# A VHH on the helical face of a GST C-terminal domain

A single glutamate, exposed on a helix and flanked by greasy side chains, anchors this site: the nanobody's second loop reaches it through hydrogen bonds from several residues at once. The helix belongs to a GST C-terminal domain-containing protein from Coemansia erecta, and the sequence used may be just one domain of it. The structures here are computed models, and whether each swap helps or hurts binding is likewise a computed prediction that no experiment has checked.

Target sequence: MVARQVELRTQINDVYELALMHKIGSTEERKIVMEKFAGAARAIIRYHEKVLEANGGNGHYFGDRVTYMDIVVLAFFCALNGQIAADMPQALDFFSEQSAPLLNKVYTTTAREPALAEFVASFRK

Starting nanobody: QVQLVESGGGLVQAGGSLRLSCAASGYTSRIKVMGWYRQAPGKERELVAGISTRLGITYYADSVKGRFTISRDNAKNTVYLQMNSLKPEDTAVYYCAAYRYGRGLQEYWGQGTQVTVSS

Predicted complex (target, then binder):
């Protein structure tokens, strides 16, 4: 449980770093960073889609209710669709519903939680 | 929240070297990228070098490639800019910057340190 949480946060933090390096870099550096971003995204998707499939593909990492890892994915997709897309539009293609269907299901399922509505709304600015 | 303090600026002859330091304090664990910008009188601030905090990916402006090296001490939350083969056109105020994503882009800036390169 805790080891899987740390792993997901580390993977997401690497995506954040790569998106920011893409934002500040020149055209040449952006190509290199894009390749690294694609690799990081594929690693997240490959591992976590299998984990989610093992839980029945129901929009939750654990059981049938919202838990911490679901909220981590919610925060990531909120940032991805907001500021990361503004800085690096190509990032959306790597985490599309076609590429990451079960991760996207965690995002949409968790975003429906009324208790998280203000959290979700805070990413629009 | 995050405070950035630069040091190491000064006056140096062309061809000389300086090492700038930027110490970060406060909520530093979520900083993802740090970098150095510079602003010469009458010019816009420009990115000089950047480094990602975990992956160690670096960026350099073309004007400084091969002469400047950015590095990071993770234990001290400190970023360095080693400036070699300095030229008069490197004269500027050098600013440290730090970036993170949160509920938007968060930017933090130091107060700047003067670098003057005499011919």
């Amino acid at each position: 449980m805790v080891a899987r949480q740390v792993e997901l946060r580390t993977q997401i933090n690497d995506v954040y770093e790569l998106a920011l390096m893409h934002k500040i870099g020149s055209t040449e550096e952006r190509k290199i960073v894009m390749e690294k971003f694609a690799g990081a995204a594929r690693a997240i998707i490959r591992y976590h889609e299998k984990v989610l499939e093992a839980n029945g593909g129901n929009g939750h990492y654990f059981g049938d209710r919202v838990t911490y890892m679901d909220i981590v994915v919610l925060a990531f997709f909120c940032a991805l669709n907001g500021q990361i897309a503004a800085d690096m539009p190509q990032a959306l293609d790597f985490f599309s519903e076609q590429s990451a269907p079960l991760l996207n299901k965690v995002y949409t399922t968790t975003a429906r939680e009324p208790a998280l509505a203000e959290f979700v709304a805070s990413f629009r600015k | 929240q995050v405070q950035l303090v630069e040091s190491g600026g000064g006056l140096v002859q062309a061809g000389g070297s300086l090492r700038l330091s930027c110490a970060a304090s406060g909520y530093t664990s979520r900083i993802k990228v740090m970098g150095w910008y510079r602003q010469a009188p009458g010019k816009e601030r420009e990115l000089v070098a950047g480094i990602s905090t975990r992956l160690g990916i670096t960026y350099y402006a073309d004007s400084v490639k091969g002469r400047f090296t950015i590095s990071r001490d993770n234990a001290k939350n400190t970023v360095y800019l080693q400036m070699n083969s300095l030229k008069p056109e490197d004269t500027a105020v050098y600013y440290c910057a730090a970036y993170r994503y949160g509920r938007g882009l968060q930017e933090y800036w130091g107060q700047g340190t003067q670098v003057t390169v005499s011919s």

Residues are numbered sequentially along each chain, not by an antibody scheme. The glutamate is the target's Glu17. Around it lie the target's Asp14, Leu20 and Met21, with Glu29 further along and Gln83, Asp87 and Phe123 on the side facing CDR3. Each step changes the baseline, the best design so far by prediction.

## The centre of CDR2 and the tip of CDR3

Step 1 is Ser52Ile/Arg54Ile, both in the binder's CDR2. Ser52 hydrogen-bonds to the target's Glu17 and rests against Met21; Arg54 forms a salt bridge with Asp14, and its backbone hydrogen-bonds to Glu17. The pair is predicted to diminish binding strongly, so the baseline stays. The model finds no reliable placement for the variant, leaving no new contacts to read. Probably, isoleucine's inability to hydrogen-bond or carry charge suits this acidic patch poorly, though the two swaps cannot be separated.

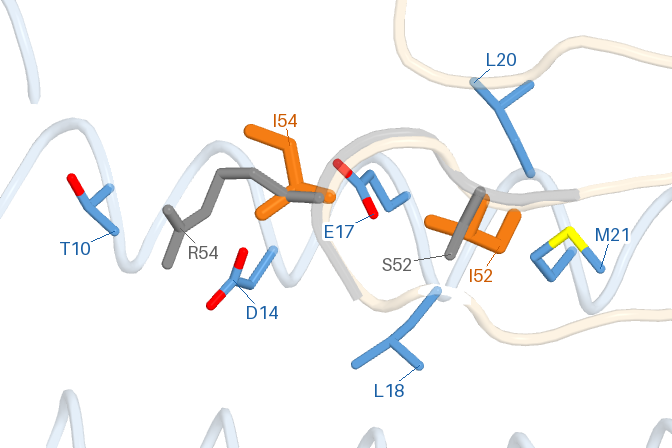
Close-up of Ser52Ile/Arg54Ile laid onto the earlier design's pose, with old side chains gray, new ones orange and the target's Thr10, Asp14, Glu17, Leu18, Leu20 and Met21 blue. The close-ups each come from a single predicted structure, whose polar contacts are dashed; the text counts only contacts that most of the models share.

Step 2 is Gly104Val, in CDR3, where the glycine only grazes the target's Gln83. The calculation sees essentially no change, and the baseline is kept. Valine makes slight contact with Phe123 and Lys125 instead, one marginal touch traded for another, which may be why little shifts.

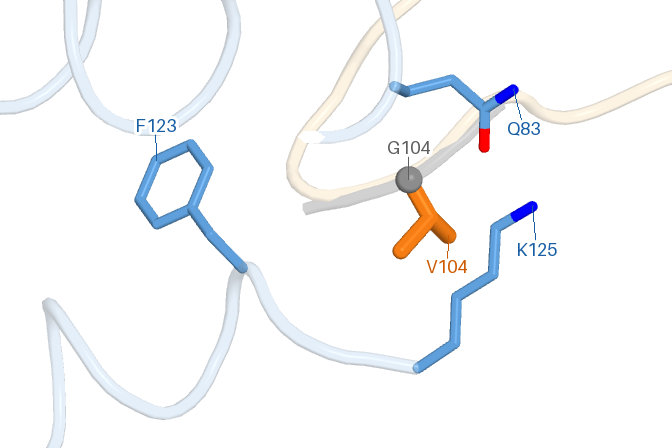
Close-up of Gly104Val with the target's Gln83, Phe123 and Lys125.

Step 3 combines Ser52Leu/Gly104Gln, replacing the serine that bonds to Glu17 and the glycine that brushes Gln83. This variant is strongly disfavored by the calculation and is not carried forward. Again no trustworthy pose emerges. Leucine cannot replace serine's hydrogen bond, a likely part of the cost, but glutamine's share is unknown.

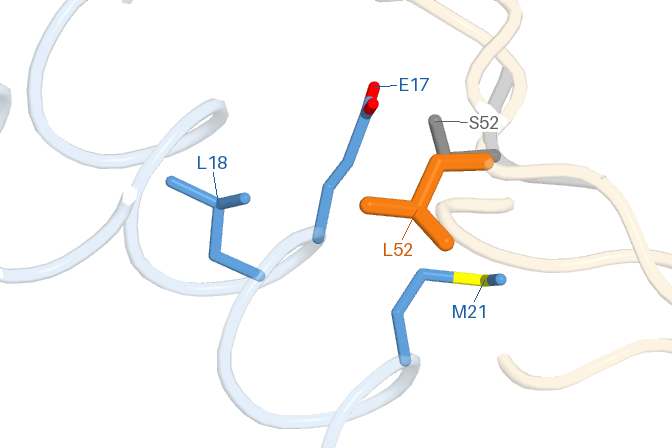
Close-up of Ser52Leu laid onto the earlier design's pose, with the target's Glu17, Leu18 and Met21.

## The greasy middle, from CDR1 to CDR2

Step 4 is Val33Ile. Val33, in CDR1, sits against the target's Leu20 and Met21. The variant is predicted to bind much worse, and the baseline stands. With no dependable pose, the contacts cannot explain this; since isoleucine is just as greasy and only slightly larger, a tight fit is the plausible reading.

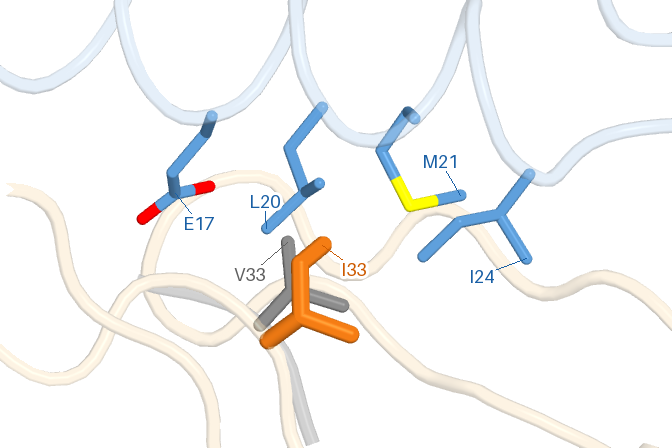
Close-up of Val33Ile with the target's Glu17, Leu20, Met21 and Ile24.

Step 5 tests Ser52Lys alone, at the serine that touches Glu17 and Met21. It is predicted to diminish binding strongly, and the baseline is unchanged. The model offers no confident placement. Lysine's charge is opposite to that of Glu17, so charge alone does not account for the result; the long side chain may simply be too big here.

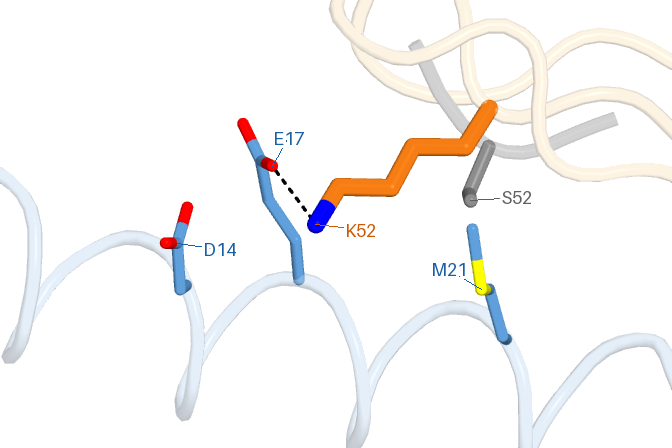
Close-up of Ser52Lys with the target's Asp14, Glu17 and Met21.

## The outer edge of CDR2

Step 6 is Tyr59Thr. The tyrosine, near the end of CDR2, lies over the target's Gly25, Ser26 and Glu29. The calculation strongly favors the swap, and Thr59 enters the baseline. Threonine hydrogen-bonds to Glu29 and nestles against Met21, Ile24 and Gly25, while the backbone of the binder's neighbouring Tyr60 also hydrogen-bonds to Glu29. A small polar side chain probably suits this mix of acid and grease better than a broad ring.

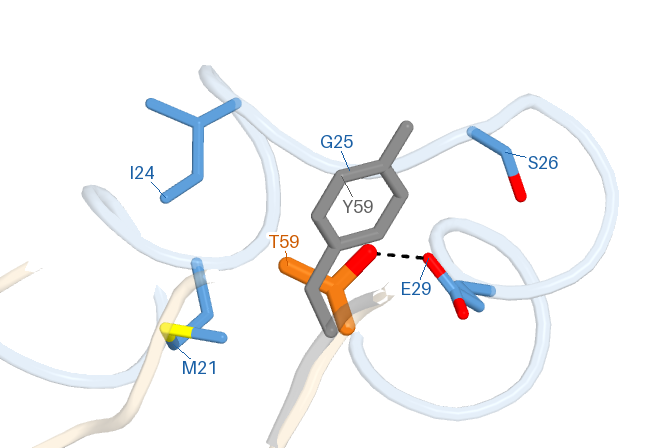
Close-up of Tyr59Thr with the target's Met21, Ile24, Gly25, Ser26 and Glu29.

Step 7 is Ile57Phe, also in CDR2, where isoleucine covers the target's Met21 and part of Lys36. The variant is predicted to bind worse and is dropped. Phenylalanine keeps both contacts and adds Leu18, so the contacts do not explain the loss; the ring's extra bulk is one possibility.

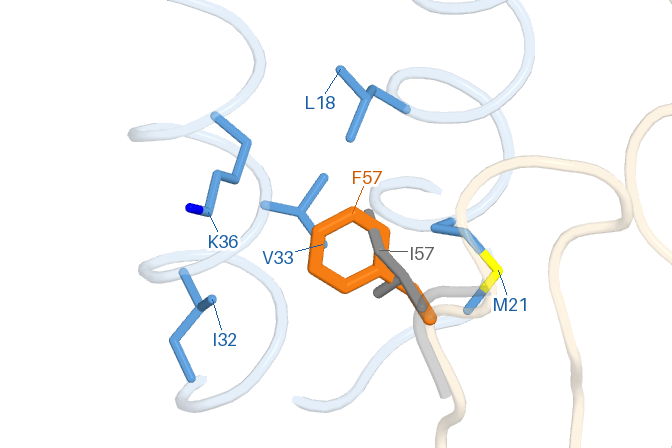
Close-up of Ile57Phe with the target's Leu18, Met21, Ile32, Val33 and Lys36.

## The CDR3 tyrosines

Step 8 is Tyr99Thr. This CDR3 tyrosine leans on the target's Leu20. The swap is disfavored by the calculation, and the baseline remains. Threonine still reaches Leu20, but the binder's Tyr101 loses its hydrogen bond to Asp87 and its packing on Ala19, and Thr59 lets go of Gly25. The large aromatic ring at 99 may help hold its neighbours in place.

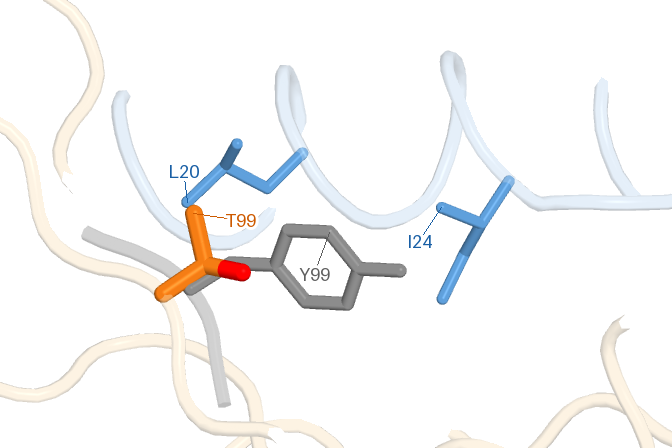
Close-up of Tyr99Thr with the target's Leu20 and Ile24.

Step 9 is Ser52Asp/Tyr101Asp. Ser52 makes its usual contacts with Glu17 and Met21, while Tyr101 fills a pocket of the target's Tyr16, Ala19, Leu20, Gln83, Ile84 and Asp87, with a hydrogen bond to Asp87. Binding is predicted to be much worse, and the baseline holds. No reliable pose results. Both aspartates would put negative charge near the target's own acids, a likely source of repulsion, though neither is tested alone.

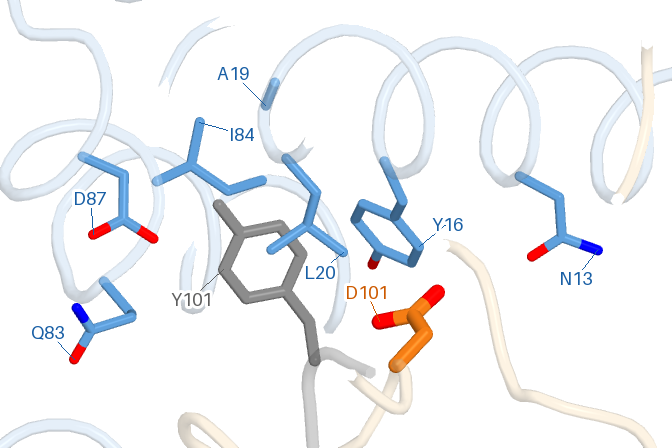
Close-up of Tyr101Asp laid onto the earlier design's pose, with the target's Asn13, Tyr16, Ala19, Leu20, Gln83, Ile84 and Asp87.

## Both ends of CDR2, and Arg103

Step 10 is Thr53Lys/Thr59Tyr. Thr53 hydrogen-bonds to Glu17; Thr59 does the same with Glu29 and packs on Met21, Ile24 and Gly25. The pair is predicted to diminish binding, so both threonines stay. Lys53 only skims Glu17, and Tyr59 returns to Gly25, Ser26 and Glu29 without the hydrogen bond; Tyr60's backbone bond to Glu29 goes too. Those lost polar contacts are a reasonable explanation, and step 6 points to position 59, but lysine's part is not isolated.

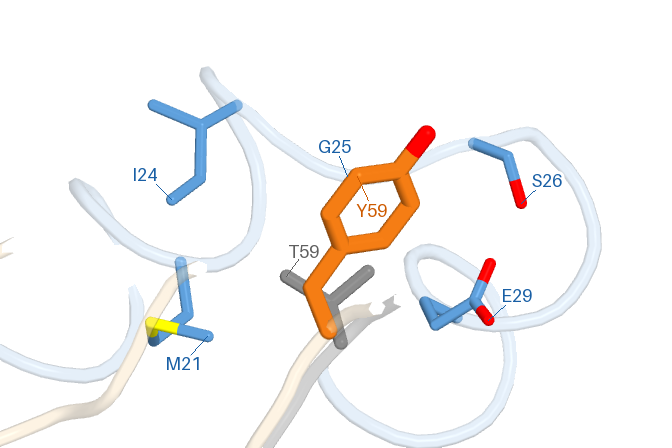
Close-up of Thr59Tyr with the target's Met21, Ile24, Gly25, Ser26 and Glu29.

Step 11 is Ile57Trp/Arg103Trp. Ile57 covers Met21 and Lys36; Arg103, in CDR3, packs on the target's Phe119, Ser122 and Phe123 and hydrogen-bonds to Ser122. The calculation disfavors the double swap, and the baseline is retained. Trp57 spreads over Met21, Ile32, Val33 and Lys36, yet Trp103 hardly meets Phe123, and Tyr60's bond to Glu29 disappears. Wide new packing at 57 evidently does not make up for what is lost elsewhere, but which tryptophan costs more is unclear.

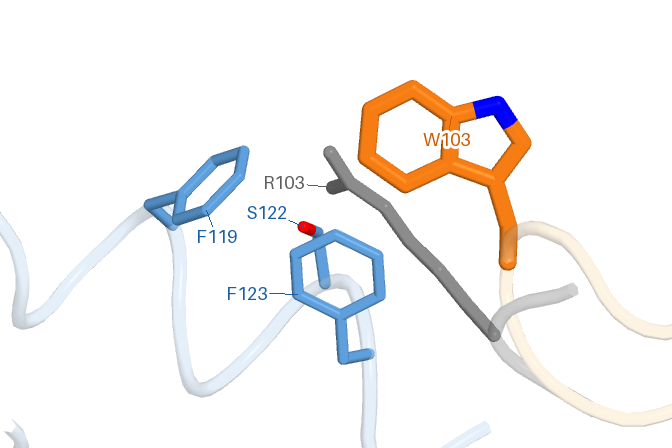
Close-up of Arg103Trp with the target's Phe119, Ser122 and Phe123.

## CDR1 beside Glu17, and the loop glycines

Step 12 is Lys32Gln/Thr53Leu. Lys32, in CDR1, hydrogen-bonds to the target's Asn13 and packs on Asn13, Tyr16, Glu17 and Leu20; Thr53 hydrogen-bonds to Glu17. Together the swaps are predicted to boost binding, and both join the baseline. Gln32 keeps Tyr16 and Leu20, while Leu53 barely meets Glu17. Most of the listed changes are losses, so the contacts do not explain the gain, nor show which swap matters.

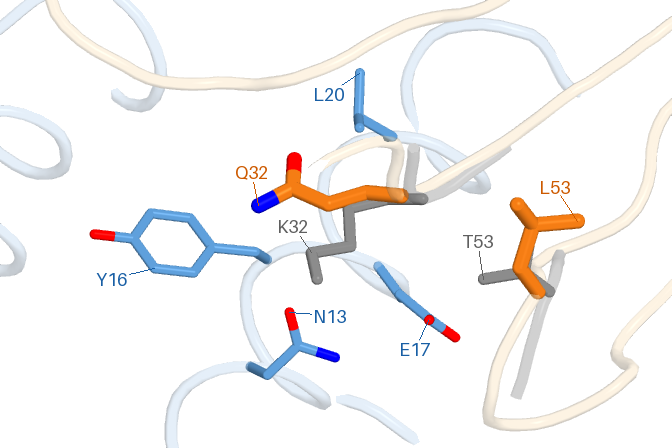
Close-up of Lys32Gln/Thr53Leu with the target's Asn13, Tyr16, Glu17 and Leu20.

Step 13 is Gly50Tyr/Gly102Trp. Gly50, in CDR2, lightly touches the target's Met21 and Ile24; Gly102, in CDR3, does likewise with Ala79 and Phe123. The variant is predicted to bind far worse, leaving the baseline as it was. Tyr50 packs firmly on Met21 and Ile24, but Trp102 finds no steady partner, the binder's Leu47 loses Ile24, and Thr59 loses Met21. Large rings in place of glycines probably crowd the neighbours, though the two are not tested apart.

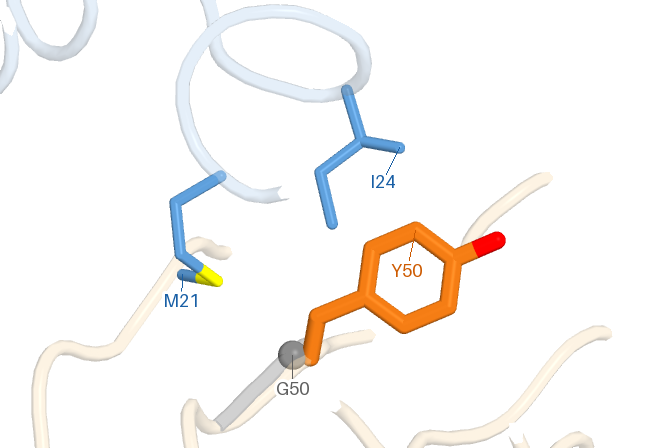
Close-up of Gly50Tyr with the target's Met21 and Ile24.

Step 14 is Leu53Pro, at a leucine with only slight contact to Glu17. It is predicted to diminish binding, and Leu53 stays. Proline touches Glu17 just as lightly. Arg54 gains a salt bridge with Glu17, but Ser52 loses its hydrogen bond there, and packing on Thr10 and Phe119 is lost. Proline's rigidity may disturb the loop around Ser52.

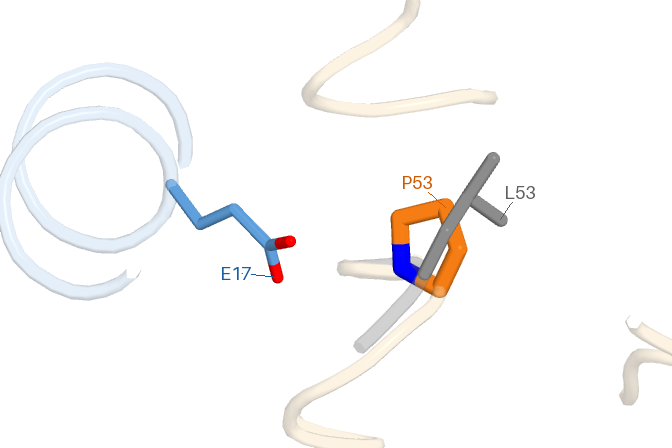
Close-up of Leu53Pro with the target's Glu17.

## The far side of CDR3

Step 15 is Gly104Ala, at the glycine that brushes Gln83. Binding is predicted to stay about the same, and the glycine is kept. Alanine touches Gln83 just as faintly, and Gln32 picks up packing on Glu17. So small a change at a marginal contact plausibly matters little.

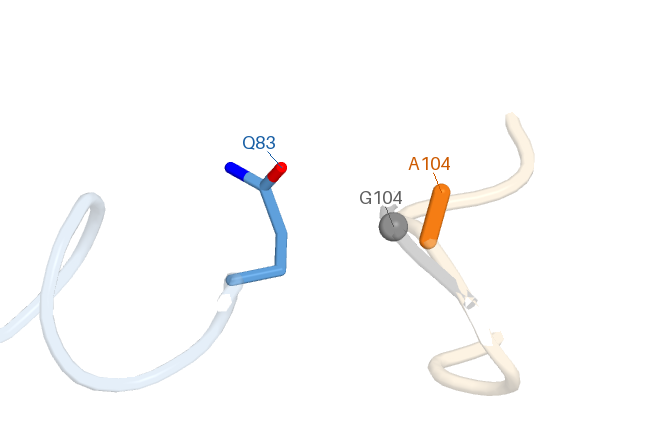
Close-up of Gly104Ala with the target's Gln83.

Step 16 is Arg103Pro/Gln106Leu. Arg103 packs on Phe119, Ser122 and Phe123 and hydrogen-bonds to Ser122; Gln106 has no steady contact with the target. The calculation favors the pair, which becomes the baseline. Pro103 keeps only Phe123, whereas Leu106 packs on Gln83, taking over from the binder's Leu105, which lets go of Gln83 and Lys23. Gln32 now hydrogen-bonds to Asn13. Leucine's added greasy surface may help, but the swaps' shares are unknown.

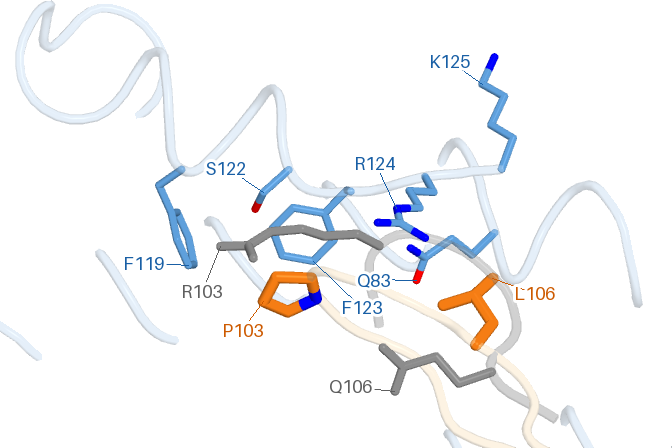
Close-up of Arg103Pro/Gln106Leu with the target's Gln83, Phe119, Ser122, Phe123, Arg124 and Lys125.

## The resulting design

The best design overall is the one from step 16, carrying Lys32Gln, Thr53Leu, Tyr59Thr, Arg103Pro and Gln106Leu. It is predicted to bind much better than the starting nanobody.

Final nanobody: QVQLVESGGGLVQAGGSLRLSCAASGYTSRIQVMGWYRQAPGKERELVAGISLRLGITTYADSVKGRFTISRDNAKNTVYLQMNSLKPEDTAVYYCAAYRYGPGLLEYWGQGTQVTVSS

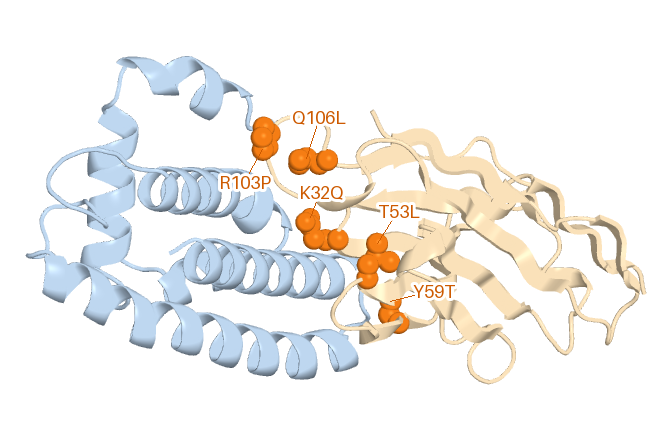
The whole final complex, target pale blue and binder pale orange, with the side chains that differ from the start as orange spheres.

## What this target wants from a binder

Around the target's Glu17, the predictions favor a small hydrogen-bonding residue at binder position 52. Every replacement there fares much worse, although only lysine is tested alone. Arg54, paired with Asp14, looks worth keeping, on the weaker evidence of one double swap. Position 53 tolerates leucine in a favorable pair and disfavors proline.

Over Leu20 and Met21, the predictions favor compact, greasy side chains: valine at 33 rather than isoleucine, and isoleucine at 57 rather than phenylalanine, with tryptophan also doing poorly there as part of a pair. Near Glu29, threonine at 59 is the clearest gain, and tyrosine is best avoided.

In CDR3, an aromatic ring is favored at 99, and Tyr101 appears valuable in its pocket beside Asp87, though it is tested only alongside another swap. Position 104 accepts glycine, alanine or valine about equally. Bulky rings at glycines 50 and 102 look risky, as does added negative charge near the target's acids; both warnings come from paired swaps. Glutamine at 32, proline at 103 and leucine at 106 each belong to a favorable pair, so their separate worth remains open.